# Shaping a nanobody interface against a YCII-related protein

The target was a YCII-related domain-containing protein from Alphaproteobacteria: MADKRFMYIYHGGSDMRQPETDEARNAEMARWQSWMDGIRDHIADEGAPAGKSHTVSRDGVAHDGGPNPVFGYTLVNATDIDEAIAMAKDCPMVLDGGSIEVCEAMQM

The starting binder was a nanobody: QVQLVESGGGMVQPGGSLRLSCAASGFDIGESGMSWVRRAPGKGPEWVSTIEPGPDDTSYADSVKGRFTISRDNAKNTLYLQMNSLKPEDTALYYCARNFFPYRPFALAHWGQGTQVTVSS

This is the structural model for those sequences.
């Protein structure tokens, strides 16, 4: 089956526990790199950090990022949503209390 | 395309100084957190220092506090690490990297090739 493209939209960065020692910081860095390496063949776009988010609606602009602000994104290729979700479950951000919104970027 | 290119490494005696540079292209260095990370031979990566967006929001590993200073020049799109009072244990390959999340210098992307710093008598 042909691969589909999925968005990983990262949330919850401000609520995640911060490592308090250099050893914990180095361990987190190693886990993040290991996860990215493990999904390398699925990465369509490694993504980028997101700046402060703003919500535009018919009622105006909310500058507080809303109830679940975006902190970054990655684009991945996978055969289906179940594979994309399985890869996201192992992300250190999820394990540390953040979350990933996974949705297909449907082709036009 | 995002690229990071480190330079300024070399051999220096204990107590000496070096200034590392990291030239960035493909993104605006002032809009994301940037970090220095080092790898000594046979060791895993070790976080050294981070500068976050906005005015002088810097942090340092305990092993380098008071000796190293991170800075950036947004007009030149260049990150710097001033290293003073160098010790043999500072010997490593030094990388700059772009922080993937705000205020989490440990999820890093877009690593450079590294520049070697060797501190020995």

Residues are numbered sequentially along each chain, not by an antibody scheme. The target's site combined helical residues (R25, E28, M29, W32, Q33, M93, D96), the strand aromatics Y10 and F71, and loops around M16 and P49. The binder's framework covered target M29, while its third complementarity-determining loop, CDR3, presented F100, F101, R104 and F106.

None of these binders was made or assayed, so all structures and outcomes are predictions. Each round modified the best design so far, the incumbent.

## Round 1

With N99K+F101E introduced, the predicted affinity held about steady. Binder F101 had packed against target Y10, W32, F71 and M93, whereas glutamate only grazed Q18 in a shifted pose. Binder K99 found no lasting partner. The contacts did not explain why losing so much packing cost so little. The starting design remained the incumbent.

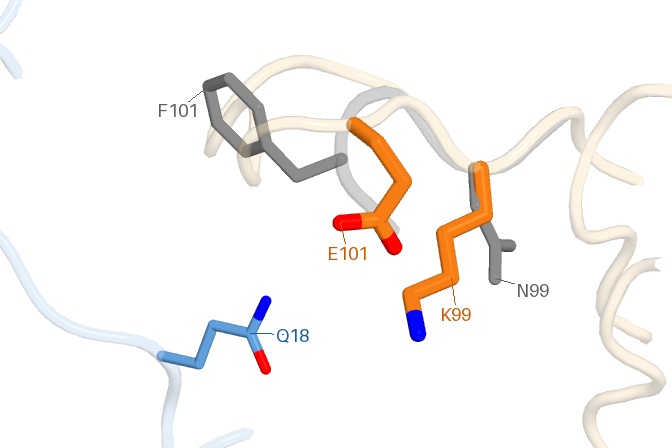
F101E and N99K near target Q18, with the old binder laid onto the new pose (old side chains gray, new orange, target residues blue). Only one of the repeated predictions is pictured each time, with dashes for its possible hydrogen bonds; some don't hold up in repeat predictions, and the text doesn't count them.

## Round 2

According to the structural model, I29F+F106Y increased binding. Binder position 106 exchanged target P19, R25, E28 and M29 for W32, and framework R39 gained a hydrogen bond to target Q33. Binder position 29, in CDR1, made no stable contact before or after. Neither substitution could be credited alone, and both were carried forward.

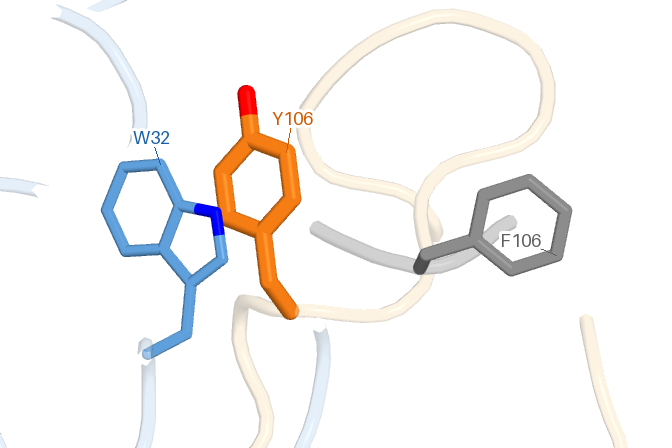
F106Y beside target W32, with the old binder laid onto the new pose.

## Round 3

Our model suggested that F29I+Y103G+Y106G+A109G hardly affected recognition. Binder position 103 lost a backbone hydrogen bond to target R25, G106 only brushed target W32, and positions 29 and 109 had little contact to lose. The two tyrosines therefore seemed dispensable in this setting. The incumbent was kept.

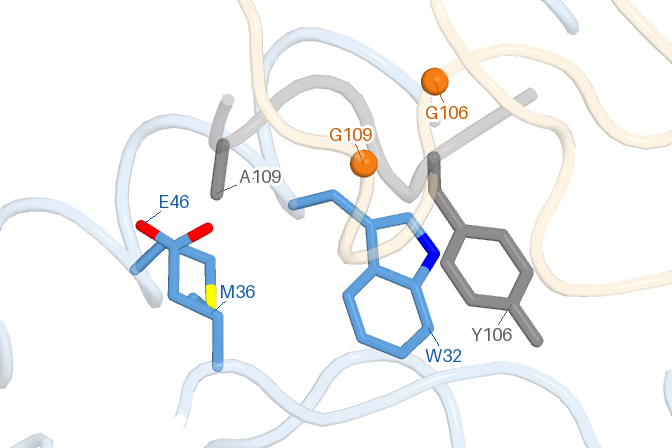
Y106G and A109G with target W32, M36 and E46.

## Round 4

Introduced into the binder, E31N+P102L+R104Y+A109S improved the predicted affinity. Binder R104 had formed a salt bridge with target E28 and hydrogen bonds to Q18 and the R17 backbone. Tyrosine instead lay against target M16, W32 and F71 and hydrogen-bonded to E28 and W32. A ring with a polar tip plausibly suited this mixed surface.

Binder L102 also gained packing on target P49, while N31 and S109 made no persistent contact. All four substitutions entered the incumbent, their separate contributions unresolved.

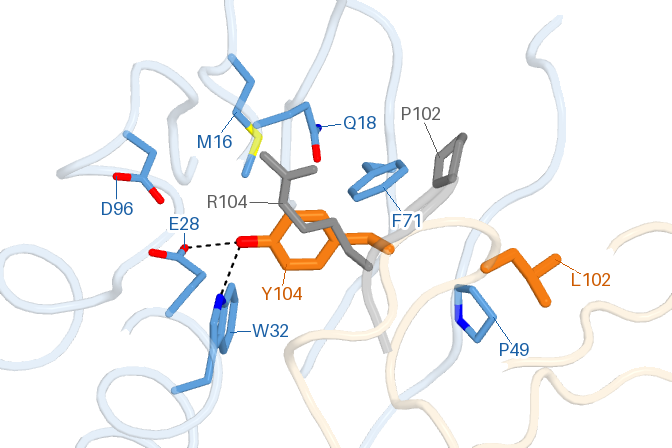
R104Y and P102L among target M16, E28, W32, P49 and F71.

## Round 5

With F101Y+Y106F+A107P+L108F introduced, the computed affinity fell sharply. The pose moved, and binder Y101 lost target Y10, W32 and M93, retaining F71 and adding M16. Binder F108 now reached target Y10 and W32, F106 moved to the target's G47–P49 loop, and P107 stayed on W32. The new packing apparently could not replace the old, and the incumbent stood.

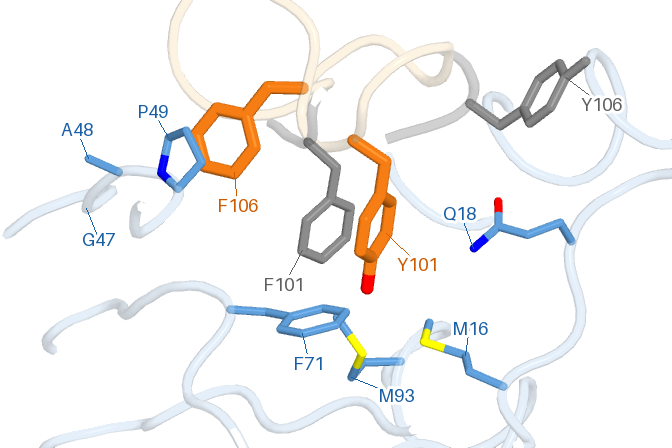
F101Y and Y106F near target M16, P49 and F71, with the old binder laid onto the new pose.

## Round 6

According to the model, L102Y+Y104F+S109E+H110R greatly decreased binding. Lacking the hydroxyl, binder F104 packed against target Y10 and W32 but formed neither of the tyrosine's hydrogen bonds. In the altered pose, binder position 110 lost its hydrogen bond to target E46, position 102 left target P49, and E109 had no steady partner. Lost polar anchoring may have contributed. Nothing was retained.

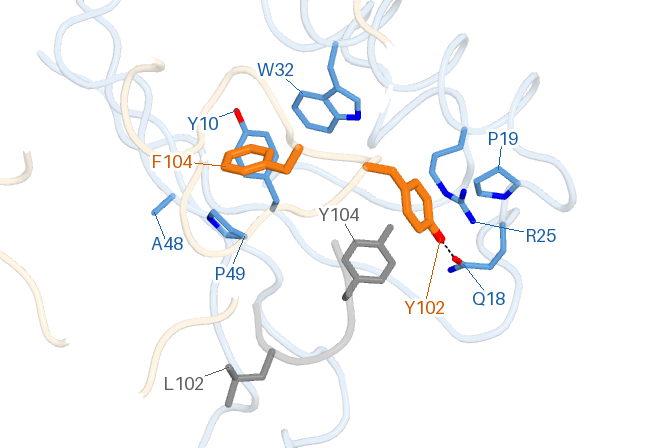
Y104F and L102Y near target Y10, Q18 and W32, with the old binder laid onto the new pose.

## Round 7

Our model suggested that F100H+Y106M severely hindered recognition. Binder F100 had rested on target Y10 and E46, and Y106 on target P19, R25 and E28. After the binder shifted, the more polar histidine merely skimmed target P49, and the flexible methionine scarcely reached M36 and E46. The incumbent was unchanged.

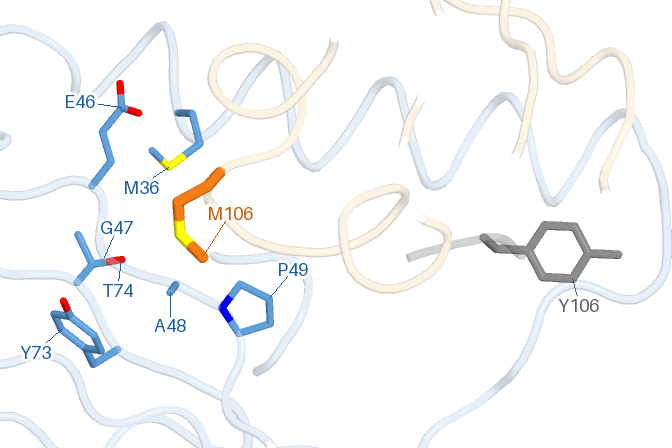
Y106M near target M36 and E46, with the old binder laid onto the new pose.

## Round 8

Introduced into the binder, R98H+Y104T compromised the expected affinity. Binder position 98 had no stable contact in either form. Threonine at 104 only grazed target W32, and the pose changed. It was probably too short to span target M16, W32 and F71 as tyrosine had. Both substitutions were dropped.

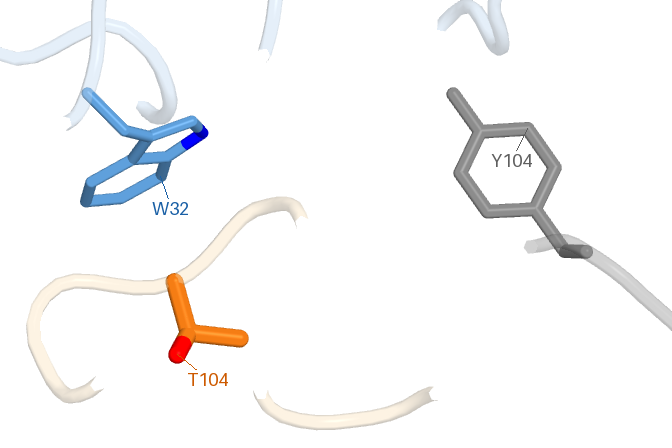
Y104T beside target W32, with the old binder laid onto the new pose.

## Round 9

With F100T+F101Y introduced, the predicted affinity dropped steeply. The binder repositioned, leaving its T100 on target P49 and its Y101 in marginal contact with target Q18. The hydrophobic cluster of target Y10, W32, F71 and M93 may have accommodated a hydroxyl poorly, although losing the ring at binder position 100 could also have been responsible. The incumbent stayed.

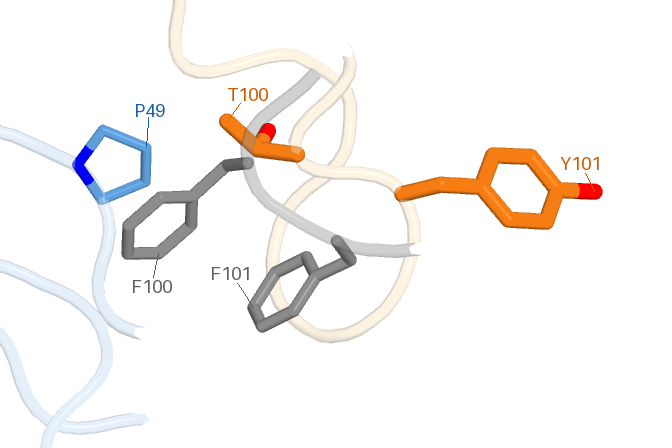
F101Y and F100T near target P49, with the old binder laid onto the new pose.

## Round 10

According to the structural model, F100D+Y106V decreased binding. Aspartate at binder position 100 made no lasting contact, perhaps because its charge was unwelcome near target E46. In the displaced pose, binder V106 met target M36 and E46 instead of P19, R25 and E28. Neither substitution was kept.

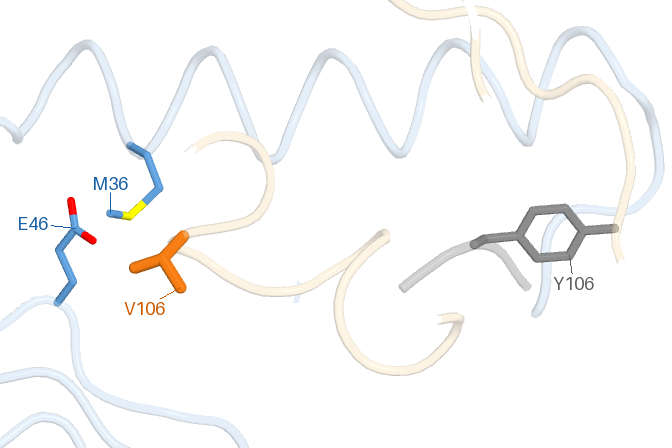
Y106V with target M36 and E46, with the old binder laid onto the new pose.

## Round 11

Our model suggested that F100M+F101L hindered recognition. Binder M100 packed against target Y10 and W32, and L101 kept all the phenylalanine's partners while adding target G72. However, binder Y104 lost target F71 and its hydrogen bond to W32. Hydrophobicity alone seemed insufficient, and the rings may have helped to position their neighbours. The incumbent remained.

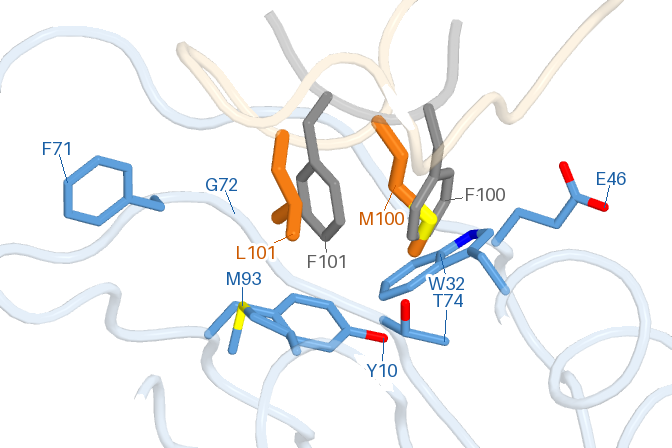
F101L and F100M among target Y10, W32, F71 and M93.

## Round 12

Introduced together, F100V+F101W+A107R+L108F badly compromised the predicted affinity. All four binder positions had supplied nonpolar packing, against target residues including Y10, M29 and W32. The variant could not be placed reliably, so no new contacts were available to explain the loss. It was discarded.

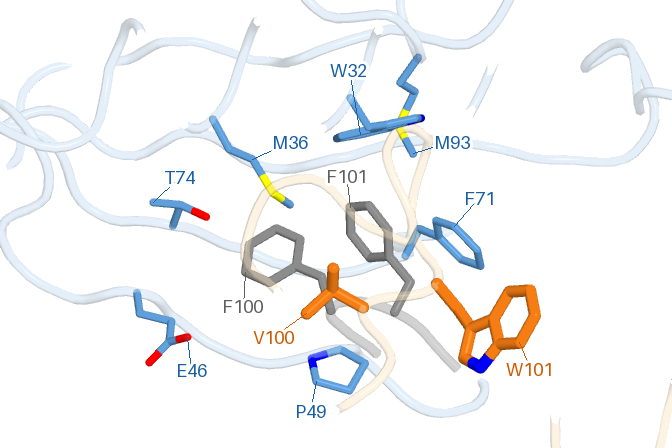
F101W and F100V near target W32, F71 and M93, with the variant laid onto the earlier design's pose.

## Round 13

With F101W+Y104H+Y106F+L108F introduced, the modelled affinity fell far below the incumbent's. Binder W101 kept target Y10 but left W32, F71 and M93 for the E46–P49 loop and nearby strand, possibly because of its bulk. Binder H104 lost steady contact altogether, while F106 and F108 both lay on target M29. None was carried forward.

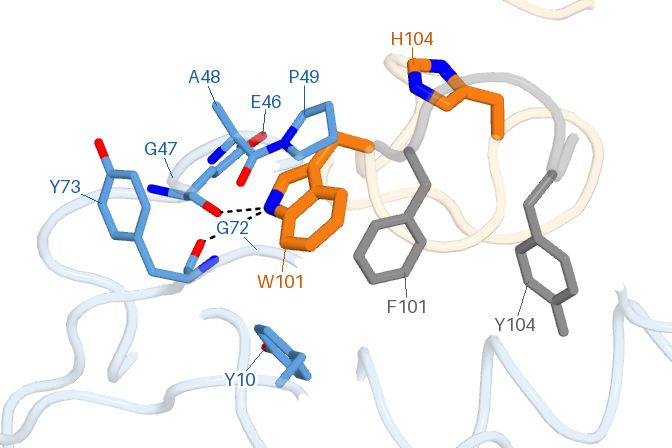
F101W and Y104H with target Y10, E46, P49 and Y73.

## Round 14

According to the structural model, Y106F+A107W increased binding. Binder A107 had touched only target W32, whereas tryptophan extended across W32, Q33 and M36. Binder F106 kept target P19, R25 and E28 and added W32, and Y104 gained target M93. Broader coverage of the helix was a plausible cause, though neither substitution was tested alone. The pair joined the incumbent.

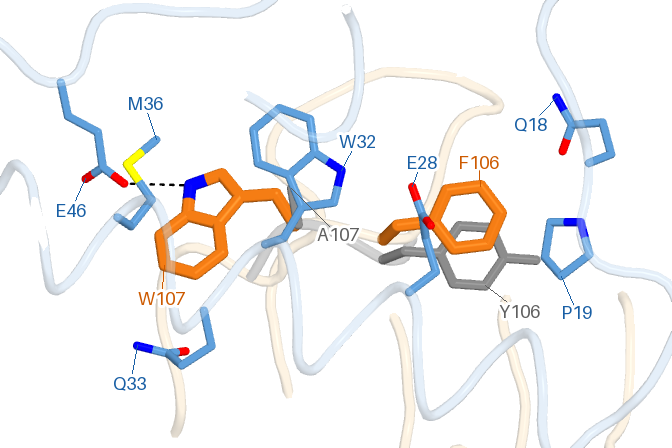
Y106F and A107W against target P19, E28, W32, Q33 and M36.

## Round 15

Our model suggested that Y104G+W107P strongly hindered recognition. Glycine removed the packing of binder Y104 on target M16, W32, F71 and M93, along with its hydrogen bonds, by then to W32 and D96. Binder P107 retained target W32 and M36 but lost Q33. Removing two large rings probably left the interface underfilled, and the incumbent held.

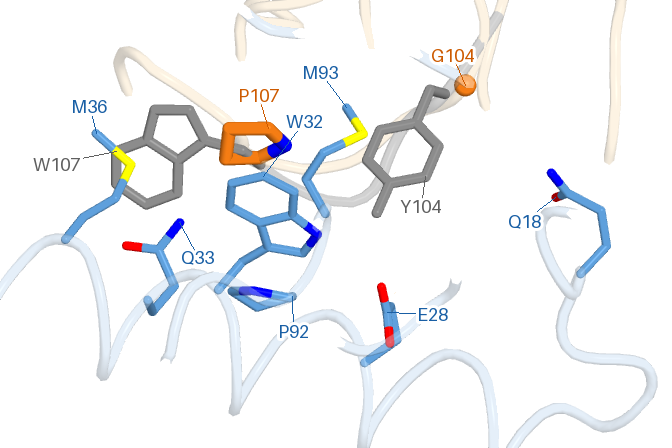
Y104G and W107P near target W32, Q33, M36 and M93.

## Round 16

Introduced into the binder, F101L+F106I gave a much weaker predicted affinity. Binder L101 reached only target P49 and F71, giving up Y10, W32 and M93. Binder I106 kept most of its partners, trading target R25 for M29. As in round 11, aliphatic side chains appeared to be poor substitutes for rings, and the incumbent was retained.

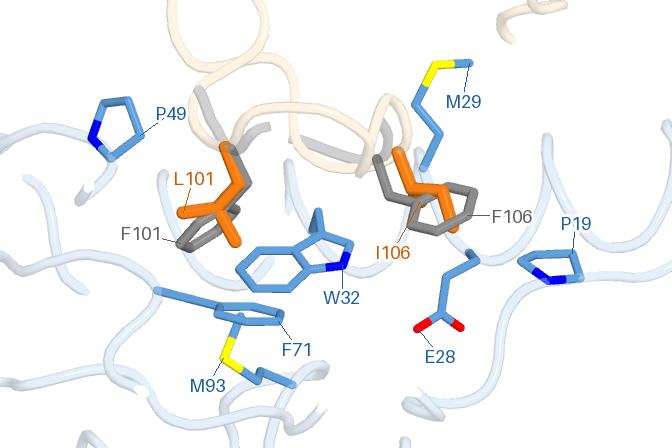
F106I and F101L among target P19, M29, W32, P49 and F71.

## The final design

The best design came from round 14 and was predicted to bind far better than the start. It carried I29F+E31N+P102L+R104Y+A107W+A109S, with position 106 restored to phenylalanine.

Its sequence was: QVQLVESGGGMVQPGGSLRLSCAASGFDFGNSGMSWVRRAPGKGPEWVSTIEPGPDDTSYADSVKGRFTISRDNAKNTLYLQMNSLKPEDTALYYCARNFFLYYPFWLSHWGQGTQVTVSS

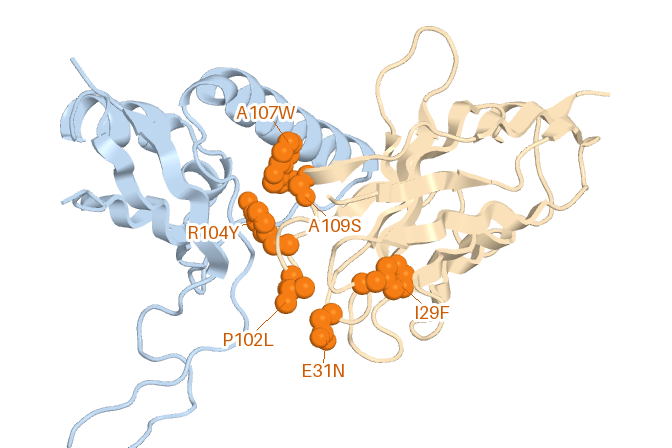
The final complex, with the target pale blue, the binder pale orange and side chains that differ from the start as orange spheres.

## What this target wants from a binder

The predictions favored an aromatic CDR3 gathered around target W32. They preferred phenylalanine at binder position 101, against target Y10, W32, F71 and M93, and at 100, on the target's E46–A48 loop. At binder position 104 they favored tyrosine, which combined packing with hydrogen bonds to target W32 and D96. Binder F106 and W107 covered the helical face, although position 106 had tolerated even glycine in an earlier design. Binder V37, W47 and L108 supplied hydrophobic contact with target M29.

Once Y104 was present, every variant that replaced binder F100, F101 or Y104 was predicted to bind worse, though always with several substitutions at once. The predictions therefore argued against small, charged or aliphatic residues at these positions, and even against exchanging one aromatic ring for another.